A minibinder against the universal stress protein UspA

The starting design is a 74-residue minibinder that lays its first strand alongside a strand of its target, the universal stress protein UspA from Natrialbaceae. All structures and binding effects described here are computed, not measured.

Target sequence: MTDRVLVPYDGSEPATAALEYALDAHPDADITALYVIPIPELDLQRIDGPDLTPPVSEQAREYAAGVLEEATERATAADRTIDTATATGRPERRIVERAGEGYEYIVIGAHGRPLASRVLLGSVAERVVRQAPIPVTVVR

Starting design: SPEDNDFVLFQRLGKPGSDRFLALEFSKDGKDVYAYVIDLNNPPKGIGYAPANEFPDKKLRKKAIKLAKRVAKQ

Here is the predicted structure of the unmutated complex.
Amino acid sequence: MTDRVLVPYDGSEPATAALEYALDAHPDADITALYVIPIPELDLQRIDGPDLTPPVSEQAREYAAGVLEEATERATAADRTIDTATATGRPERRIVERAGEGYEYIVIGAHGRPLASRVLLGSVAERVVRQAPIPVTVVR
Amino acid sequence: SPEDNDFVLFQRLGKPGSDRFLALEFSKDGKDVYAYVIDLNNPPKGIGYAPANEFPDKKLRKKAIKLAKRVAKQ
């Protein structure tokens, strides 16, 4: 059985470190790089009706495509093929939702200071650790 | 810098929604794994930091070794 690994990826240095770790540590896994297109809190308050898909500008879609192209290029440099995906909304919610779709691990990058002497967690990574239904590896 | 990369795996302990985790901290070369228990609501609480195969609690030691082998051998 092939493990599925979810890697939140936004092109930042921590996200890049997380992707490179996942490629090295999970050489036989199916890796998905997920970019979450952010939505301001005010726009979330204005979304109503049965269509809950938030509108996304062309510029935001193009940026997301560029970020995920970079992830694909990094994987190709390591002789790997990865899947890419986008979501829209709050990063931690979309990451946790996606993880519940048959993934075995999350590998996520983090900025920031340790919450304990042995751990460095950023605000998104900490929320993912707290909420995810599967094990989470945090990479600094 | 590769020298500054830390890899910490978190696996929840207990019921869904618990804020207690088994944490596995891997050395840079992947040869050593250290384990500890952390409560994200009370981080200084009762943390045993030890090599995974020497972790004092037998149930948690077995869990840490099994998880470390799955992750470190991939």
């Amino acid at each position: 059985m092939t493990d599925r690994v979810l890697v939140p990826y936004d092109g930042s240095e921590p996200a890049t470190a997380a992707l490179e770790y996942a490629l090295d540590a999970h050489p036989d896994a199916d890796i998905t790089a997920l970019y979450v297109i952010p939505i301001p809190e005010l726009d979330l308050q204005r979304i109503d009706g049965p269509d809950l898909t938030p509108p996304v500008s062309e510029q935001a879609r193009e940026y997301a495509a560029g970020v995920l192209e970079e992830a694909t290029e990094r994987a190709t440099a390591a002789d790997r093929t990865i899947d890419t995906a986008t979501a829209t909304g709050r990063p931690e919610r979309r990451i946790v939702e996606r993880a519940g779709e048959g993934y075995e691990y999350i590998v996520i990058g983090a900025h920031g200071r340790p919450l304990a002497s042995r751990v460095l967690l950023g605000s998104v990574a900490e929320r993912v650790v707290r909420q995810a239904p599967i094990p989470v590896t945090v990479v600094r | 810098s590769p020298e500054d990369n830390d890899f910490v795996l978190f696996q929840r302990l207990g019921k869904p929604g618990s804020d207690r985790f088994l944490a596995l901290e891997f050395s840079k070369d992947g040869k050593d794994v250290y384990a500890y228990v952390i409560d994200l609501n009370n981080p200084p609480k009762g943390i045993g930091y030890a090599p995974a195969n020497e972790f004092p609690d037998k149930k948690l030691r077995k869990k840490a070794i099994k998880l470390a082998k799955r992750v470190a051998k991939q």

The binder's Asp6, Val8 and Phe10 form backbone hydrogen bonds with the target's Arg140, Val138 and Val136, respectively. On one side of this pairing, binder residues Arg12, Asp19, Phe21, Leu40 and Asn41 gather around the target helix bearing Val129 and Arg130. On the other, the binder's helix rests against target Tyr105.

Round 1 makes the replacement Q74R at the binder's tail, where Gln74 has no lasting contact with the target. Following this change, the binder is predicted to bind more tightly than the starting design, and it becomes the best design so far. Arg74 only grazes target Pro27, and binder Leu9 loses its contact with target Val136. A positive charge may suit the acidic target residues nearby, though this model shows no salt bridge to them.

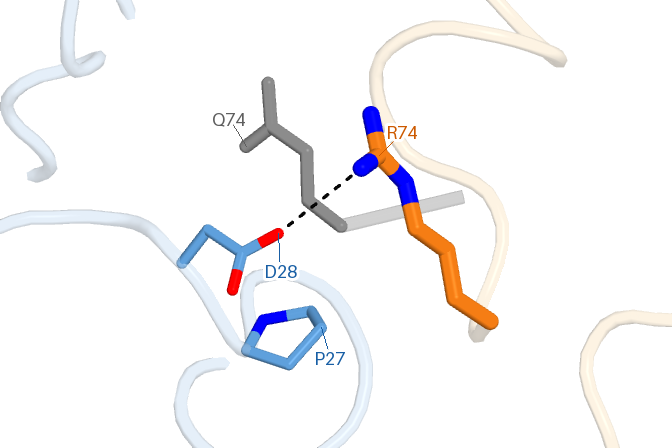
Q74R near target Pro27 and Asp28, with the old binder laid onto the new pose, the old side chain gray, the new one orange and target residues blue. Only one of the repeated predictions is pictured each time, with dashes for its possible hydrogen bonds; the discussion ignores those that don't recur across predictions.

Round 2 combines I38Y and P44D. Ile38, in the binder's third strand, rests on target Leu115, while the loop residue Pro44 has no regular partner. This binder is a weaker predicted hit than the best design so far and is set aside. Tyr38 meets target Leu120 instead, and Asp44 forms a salt bridge with target Arg118. The bulkier ring may fit this target loop less well, but neither replacement is tested alone.

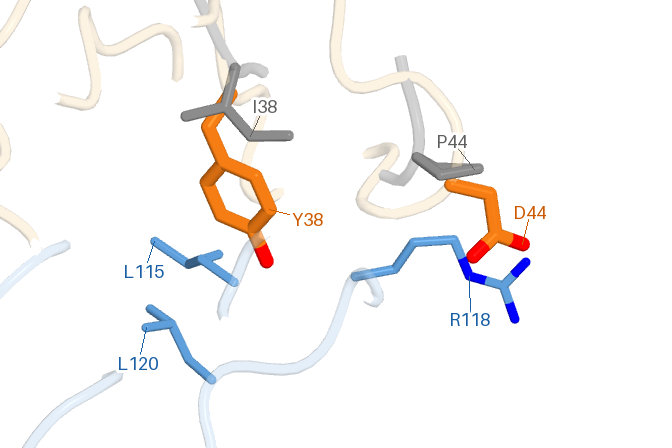
I38Y and P44D with target Leu115, Arg118 and Leu120.

Round 3 tries F7L in the binder's first strand, where Phe7 lies against target Tyr21 and Val139. It would seem that F7L leaves predicted affinity lower, so Phe7 stays. The variant cannot be placed reliably on the target. Leucine is also hydrophobic, which suggests that shape matters at this site.

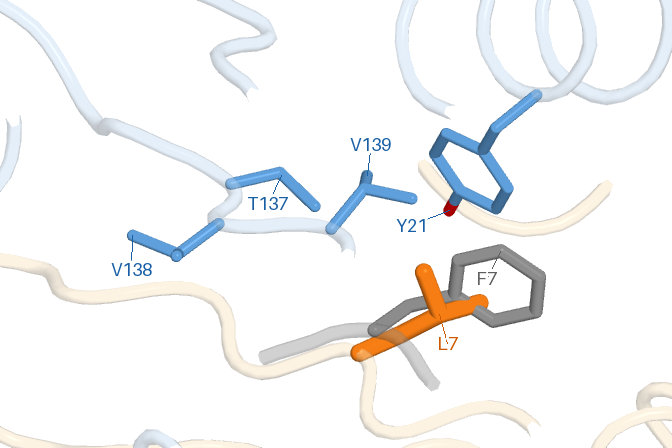
F7L with target Tyr21, Thr137, Val138 and Val139.

Round 4 makes V8L, at a binder residue whose backbone pairs with target Val138. Predicted affinity is compromised, and Val8 is retained. No dependable bound arrangement emerges. Valine branches at its beta carbon and favors strands, so leucine may support the pairing less well.

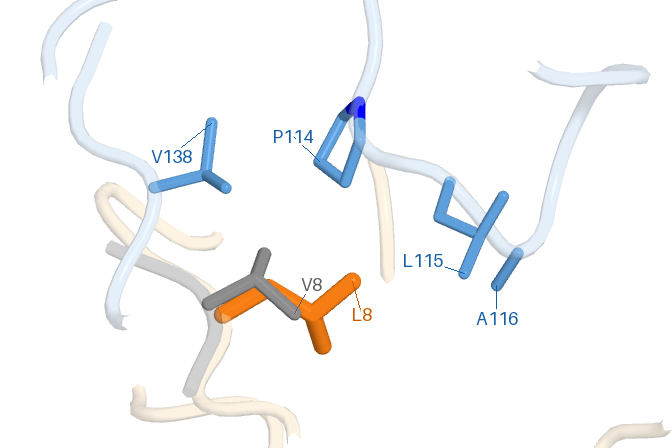
V8L with target Pro114, Leu115, Ala116 and Val138.

Round 5 pairs L40P with R70Y. The binder's loop residue Leu40 leans on target Arg130 and hydrogen-bonds to it through the backbone, while Arg70, in the binder's helix, forms a salt bridge with target Asp3. Following these replacements, the binder is expected to bind far less tightly, and both are dropped. Its position on the target is uncertain. Proline could distort the loop and tyrosine cannot keep the salt bridge, but their effects cannot be separated.

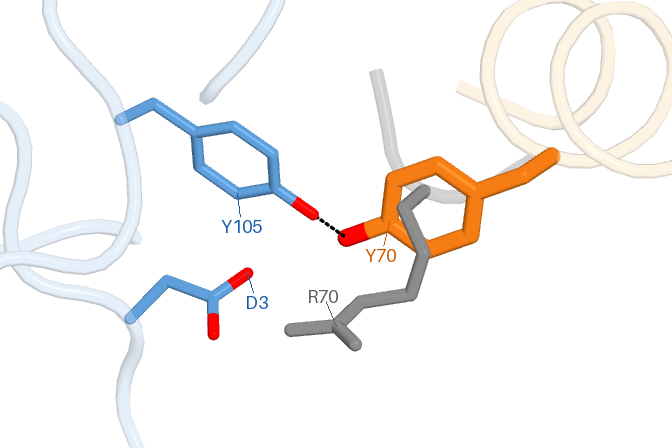
R70Y with target Asp3 and Tyr105.

Round 6 introduces A72N just past the binder's helix, where Ala72 brushes target Ala25. The result is a stronger predicted hit, and A72N joins Q74R in the best design so far. Asn72 itself still only brushes that alanine. However, binder Lys73 gains a backbone hydrogen bond with target Ala25 and contact with target Pro27, and binder Phe10 reaches target Val119. Asparagine may help indirectly, by letting the tail adopt a better-fitting shape.

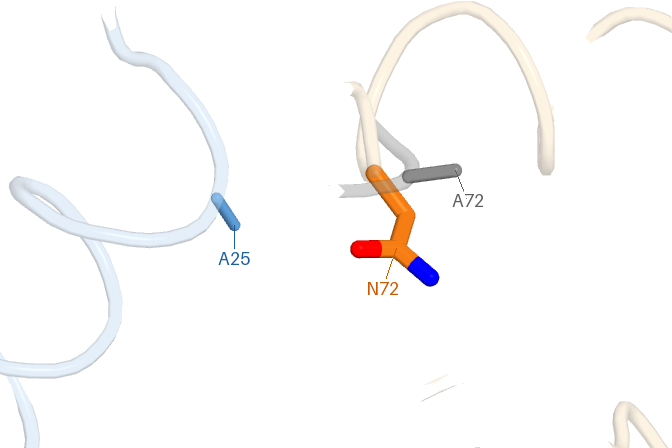
A72N beside target Ala25.

Round 7 combines F7Y and L40S, changing the binder residue against target Tyr21 and Val139 and the one against target Arg130. The pair would seem to leave computed affinity lower, and neither is kept. Tyr7 preserves the old ring's contacts. Ser40 hydrogen-bonds to target Arg130 but no longer packs against it, and binder Asp19 loses its salt bridge to that arginine. This points toward position 40, although the tyrosine may contribute.

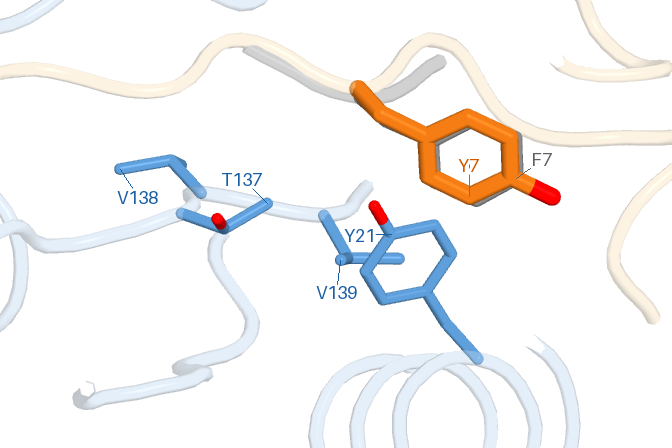
F7Y with target Tyr21, Thr137, Val138 and Val139.

Round 8 makes F7D and R74G. Binder Phe7 touches target Tyr21 and Val139, and binder Arg74 now lies along target Asp24 and Ala25, forming a salt bridge with the aspartate. Predicted affinity is severely compromised, so both are discarded. There is no trustworthy model of the contacts. Placing a charge on a hydrophobic patch and removing the tail's salt bridge could each be costly.

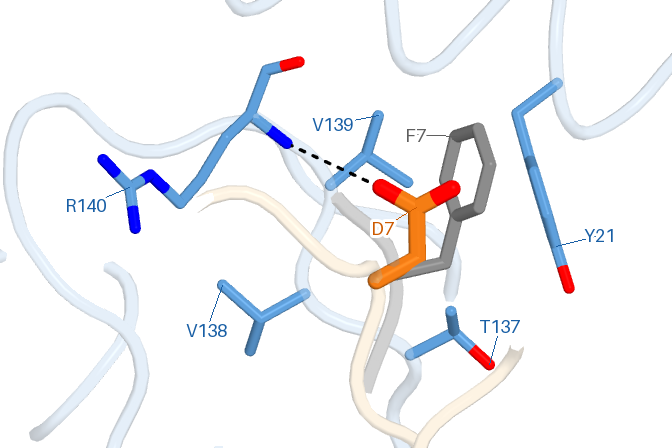
F7D with target Tyr21 and the stretch from Thr137 to Arg140.

Round 9 tests L40K alone, replacing the leucine that leans on target Arg130. Following L40K, the binder is predicted to bind far less tightly, and Leu40 stays. Lys40 scarcely reaches the arginine. Binder Asp19 loses its salt bridge, and binder Phe10 and Val71 lose contact with target Val119 and His26, respectively. The likely reason is that lysine gives up hydrophobic packing while setting one positive charge beside another.

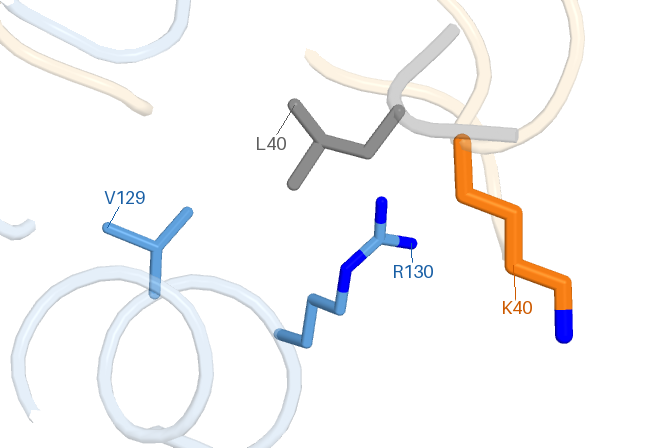
L40K with target Val129 and Arg130.

Round 10 tries R70V, where binder Arg70 has a salt bridge with target Asp3 and a hydrogen bond with target Tyr105. This binder is predicted to be a comparable hit to the best design so far, which keeps Arg70. Val70 sits against the tyrosine, and the backbone of binder Val71 gains a hydrogen bond to target Tyr21. These contacts may offset the lost polar ones.

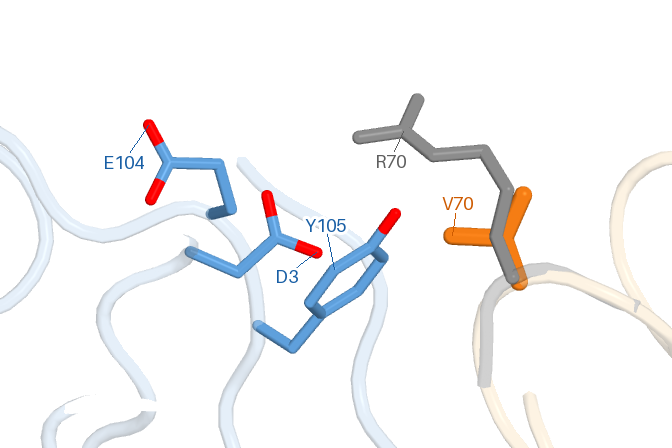
R70V with target Asp3, Glu104 and Tyr105.

Round 11 makes V8E, at the binder position paired with target Val138. It would seem that V8E leaves predicted affinity far lower, and it is not carried forward. The binder finds no convincing placement. Like leucine, glutamate lacks valine's beta branch, and it also brings a charge into largely nonpolar surroundings, which may explain the larger loss.

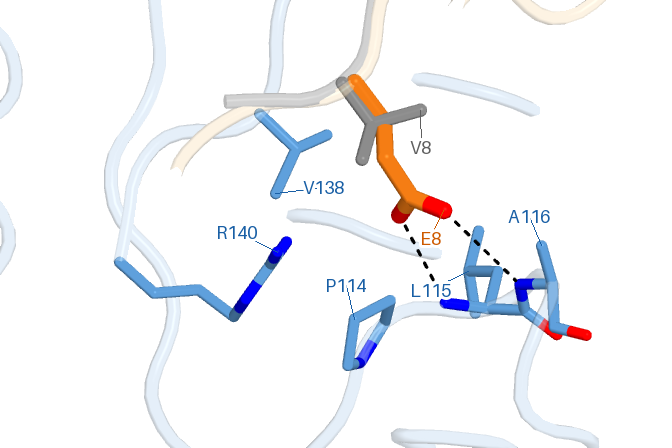
V8E with target Pro114, Leu115, Ala116, Val138 and Arg140.

Round 12 combines F7I and L9A on the same face of the binder's first strand. Phe7 contacts target Tyr21 and Val139, and Leu9 contacts target Pro135 and Thr137. Predicted affinity is improved, and both enter the best design so far. Ile7 keeps target Tyr21 and Ala9 keeps target Thr137. In the binder's helix, Leu67 now meets target Pro135, and Arg70 settles against target Tyr105 while losing its salt bridge. Smaller strand side chains may let the helix come closer, though neither replacement can be credited alone.

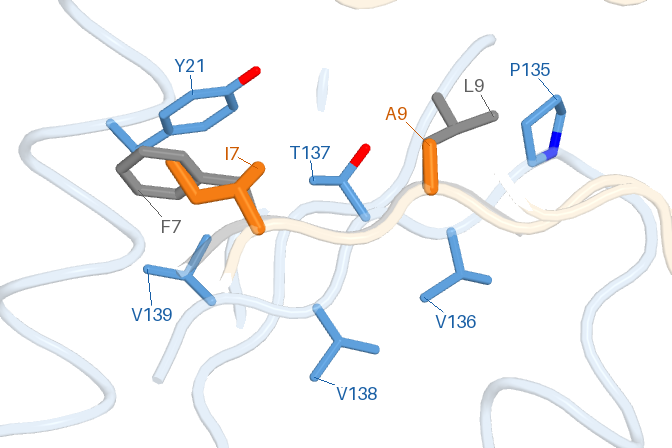
F7I and L9A with target Tyr21 and the strand from Pro135 to Val139.

Round 13 makes R12E and N72L. Binder Arg12 hydrogen-bonds to the backbone of target Arg130 and Ala132, while binder Asn72 lightly touches target Tyr21 and Ala25. Following these replacements, binding is expected to be far weaker, and both are dropped. The bound geometry is unresolved. Glutamate cannot donate hydrogen bonds to the carbonyls at the end of the target helix, and leucine may undo the tail's fit, so either could be responsible.

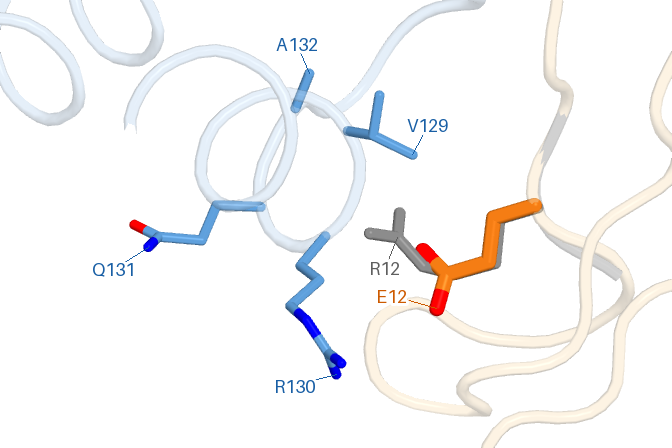
R12E with target Val129, Arg130, Gln131 and Ala132, the variant laid onto the earlier design's pose.

Round 14 tries F21R in the binder's second strand, where Phe21 rests on target Val129. The variant is a comparable predicted hit, so Phe21 remains. Arg21 hydrogen-bonds to the backbone of target Val129 and Arg130, and binder Pro43 gains contact with target Arg118. Meanwhile, binder Arg12 loses its bonds to the target backbone and binder Asp19 loses its salt bridge. One arginine appears to take over from another with no net gain.

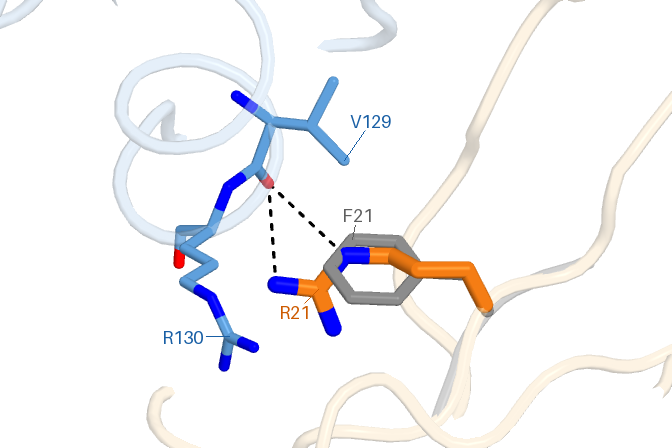
F21R with target Val129 and Arg130.

Round 15 pairs P44E with G46R, at binder loop positions that make no consistent contact with the target. The pair would seem to leave computed affinity higher, and both are carried forward. Glu44 skims target Ser117, and Arg46 skims target Ala116 and Ser117. Such faint contacts do not explain the gain.

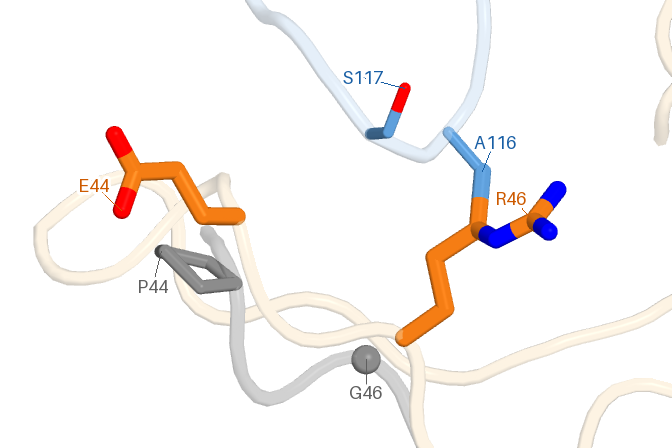
P44E and G46R with target Ala116 and Ser117.

Round 16 makes E3D near the binder's amino terminus, where Glu3 has no stable partner on the target. Predicted affinity is essentially unaltered, and Glu3 stays. The aspartate finds no partner either, so shortening this side chain while keeping its charge probably matters little.

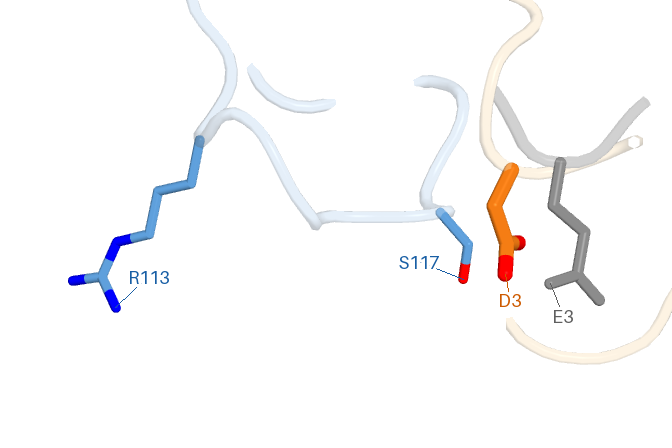
E3D with target Arg113 and Ser117.

Round 17 tests L40F. Binder Leu40 now touches target Val119 and Arg130 and retains its backbone hydrogen bond to the arginine. Following L40F, the binder is predicted to bind about as tightly as the best design so far, which keeps leucine. Phe40 spreads over target Glu126, Val129 and Arg130. Binder Phe21 gains contact with that arginine, while binder Asn41 loses its hydrogen bond to it. Another large hydrophobic side chain apparently serves about equally well.

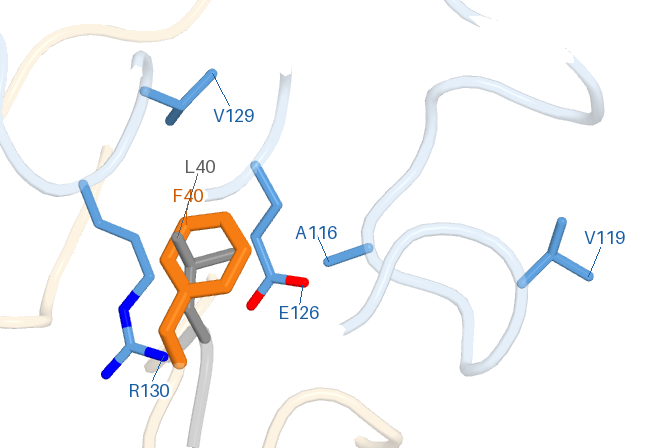
L40F with target Ala116, Val119, Glu126, Val129 and Arg130.

The best design overall is the one from round 15, carrying F7I, L9A, P44E, G46R, A72N and Q74R. It is predicted to bind far better than the starting design, and its interface is modelled with confidence.

Final design: SPEDNDIVAFQRLGKPGSDRFLALEFSKDGKDVYAYVIDLNNPEKRIGYAPANEFPDKKLRKKAIKLAKRVNKR

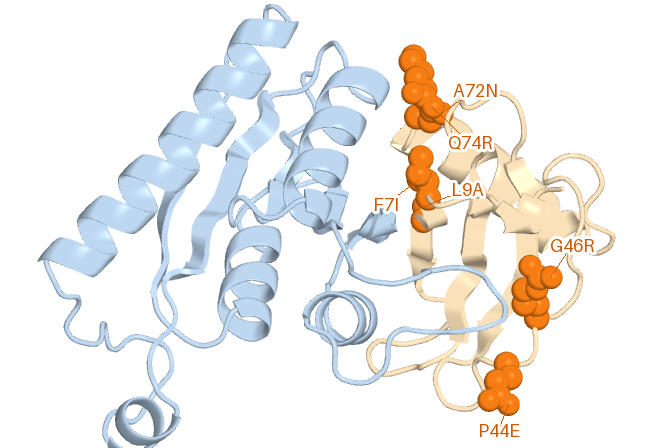
The whole final complex, with the target pale blue, the binder pale orange and side chains that differ from the start as orange spheres.

Against this target, the predictions favor a binder strand that pairs with target Val136 through Arg140. Binder position 8 does better with valine than with leucine or, especially, glutamate. Binder Ile7 together with a small Ala9 suits the surface around target Tyr21 and Thr137. Leucine at position 7 is disfavored, and tyrosine and aspartate there appear only in weaker pairs. Binder Phe10 supplies both pairing and packing, but is never varied.

Around target Val129 and Arg130, the predictions favor leucine or phenylalanine at binder position 40. They argue against lysine there and, less directly, against serine and proline. They also appear to favor an arginine that bonds to the target backbone, supplied from binder position 12 or 21.

Toward the edges, binder position 70 accepts arginine or valine against target Tyr105. The favored binder tail has Asn72 and Arg74, with the backbone of Lys73 bonded to target Ala25 and the arginine paired with target Asp24. Binder Glu44 and Arg46 are favored together for reasons the contacts leave open, whereas Tyr38 with Asp44 is a combination to avoid.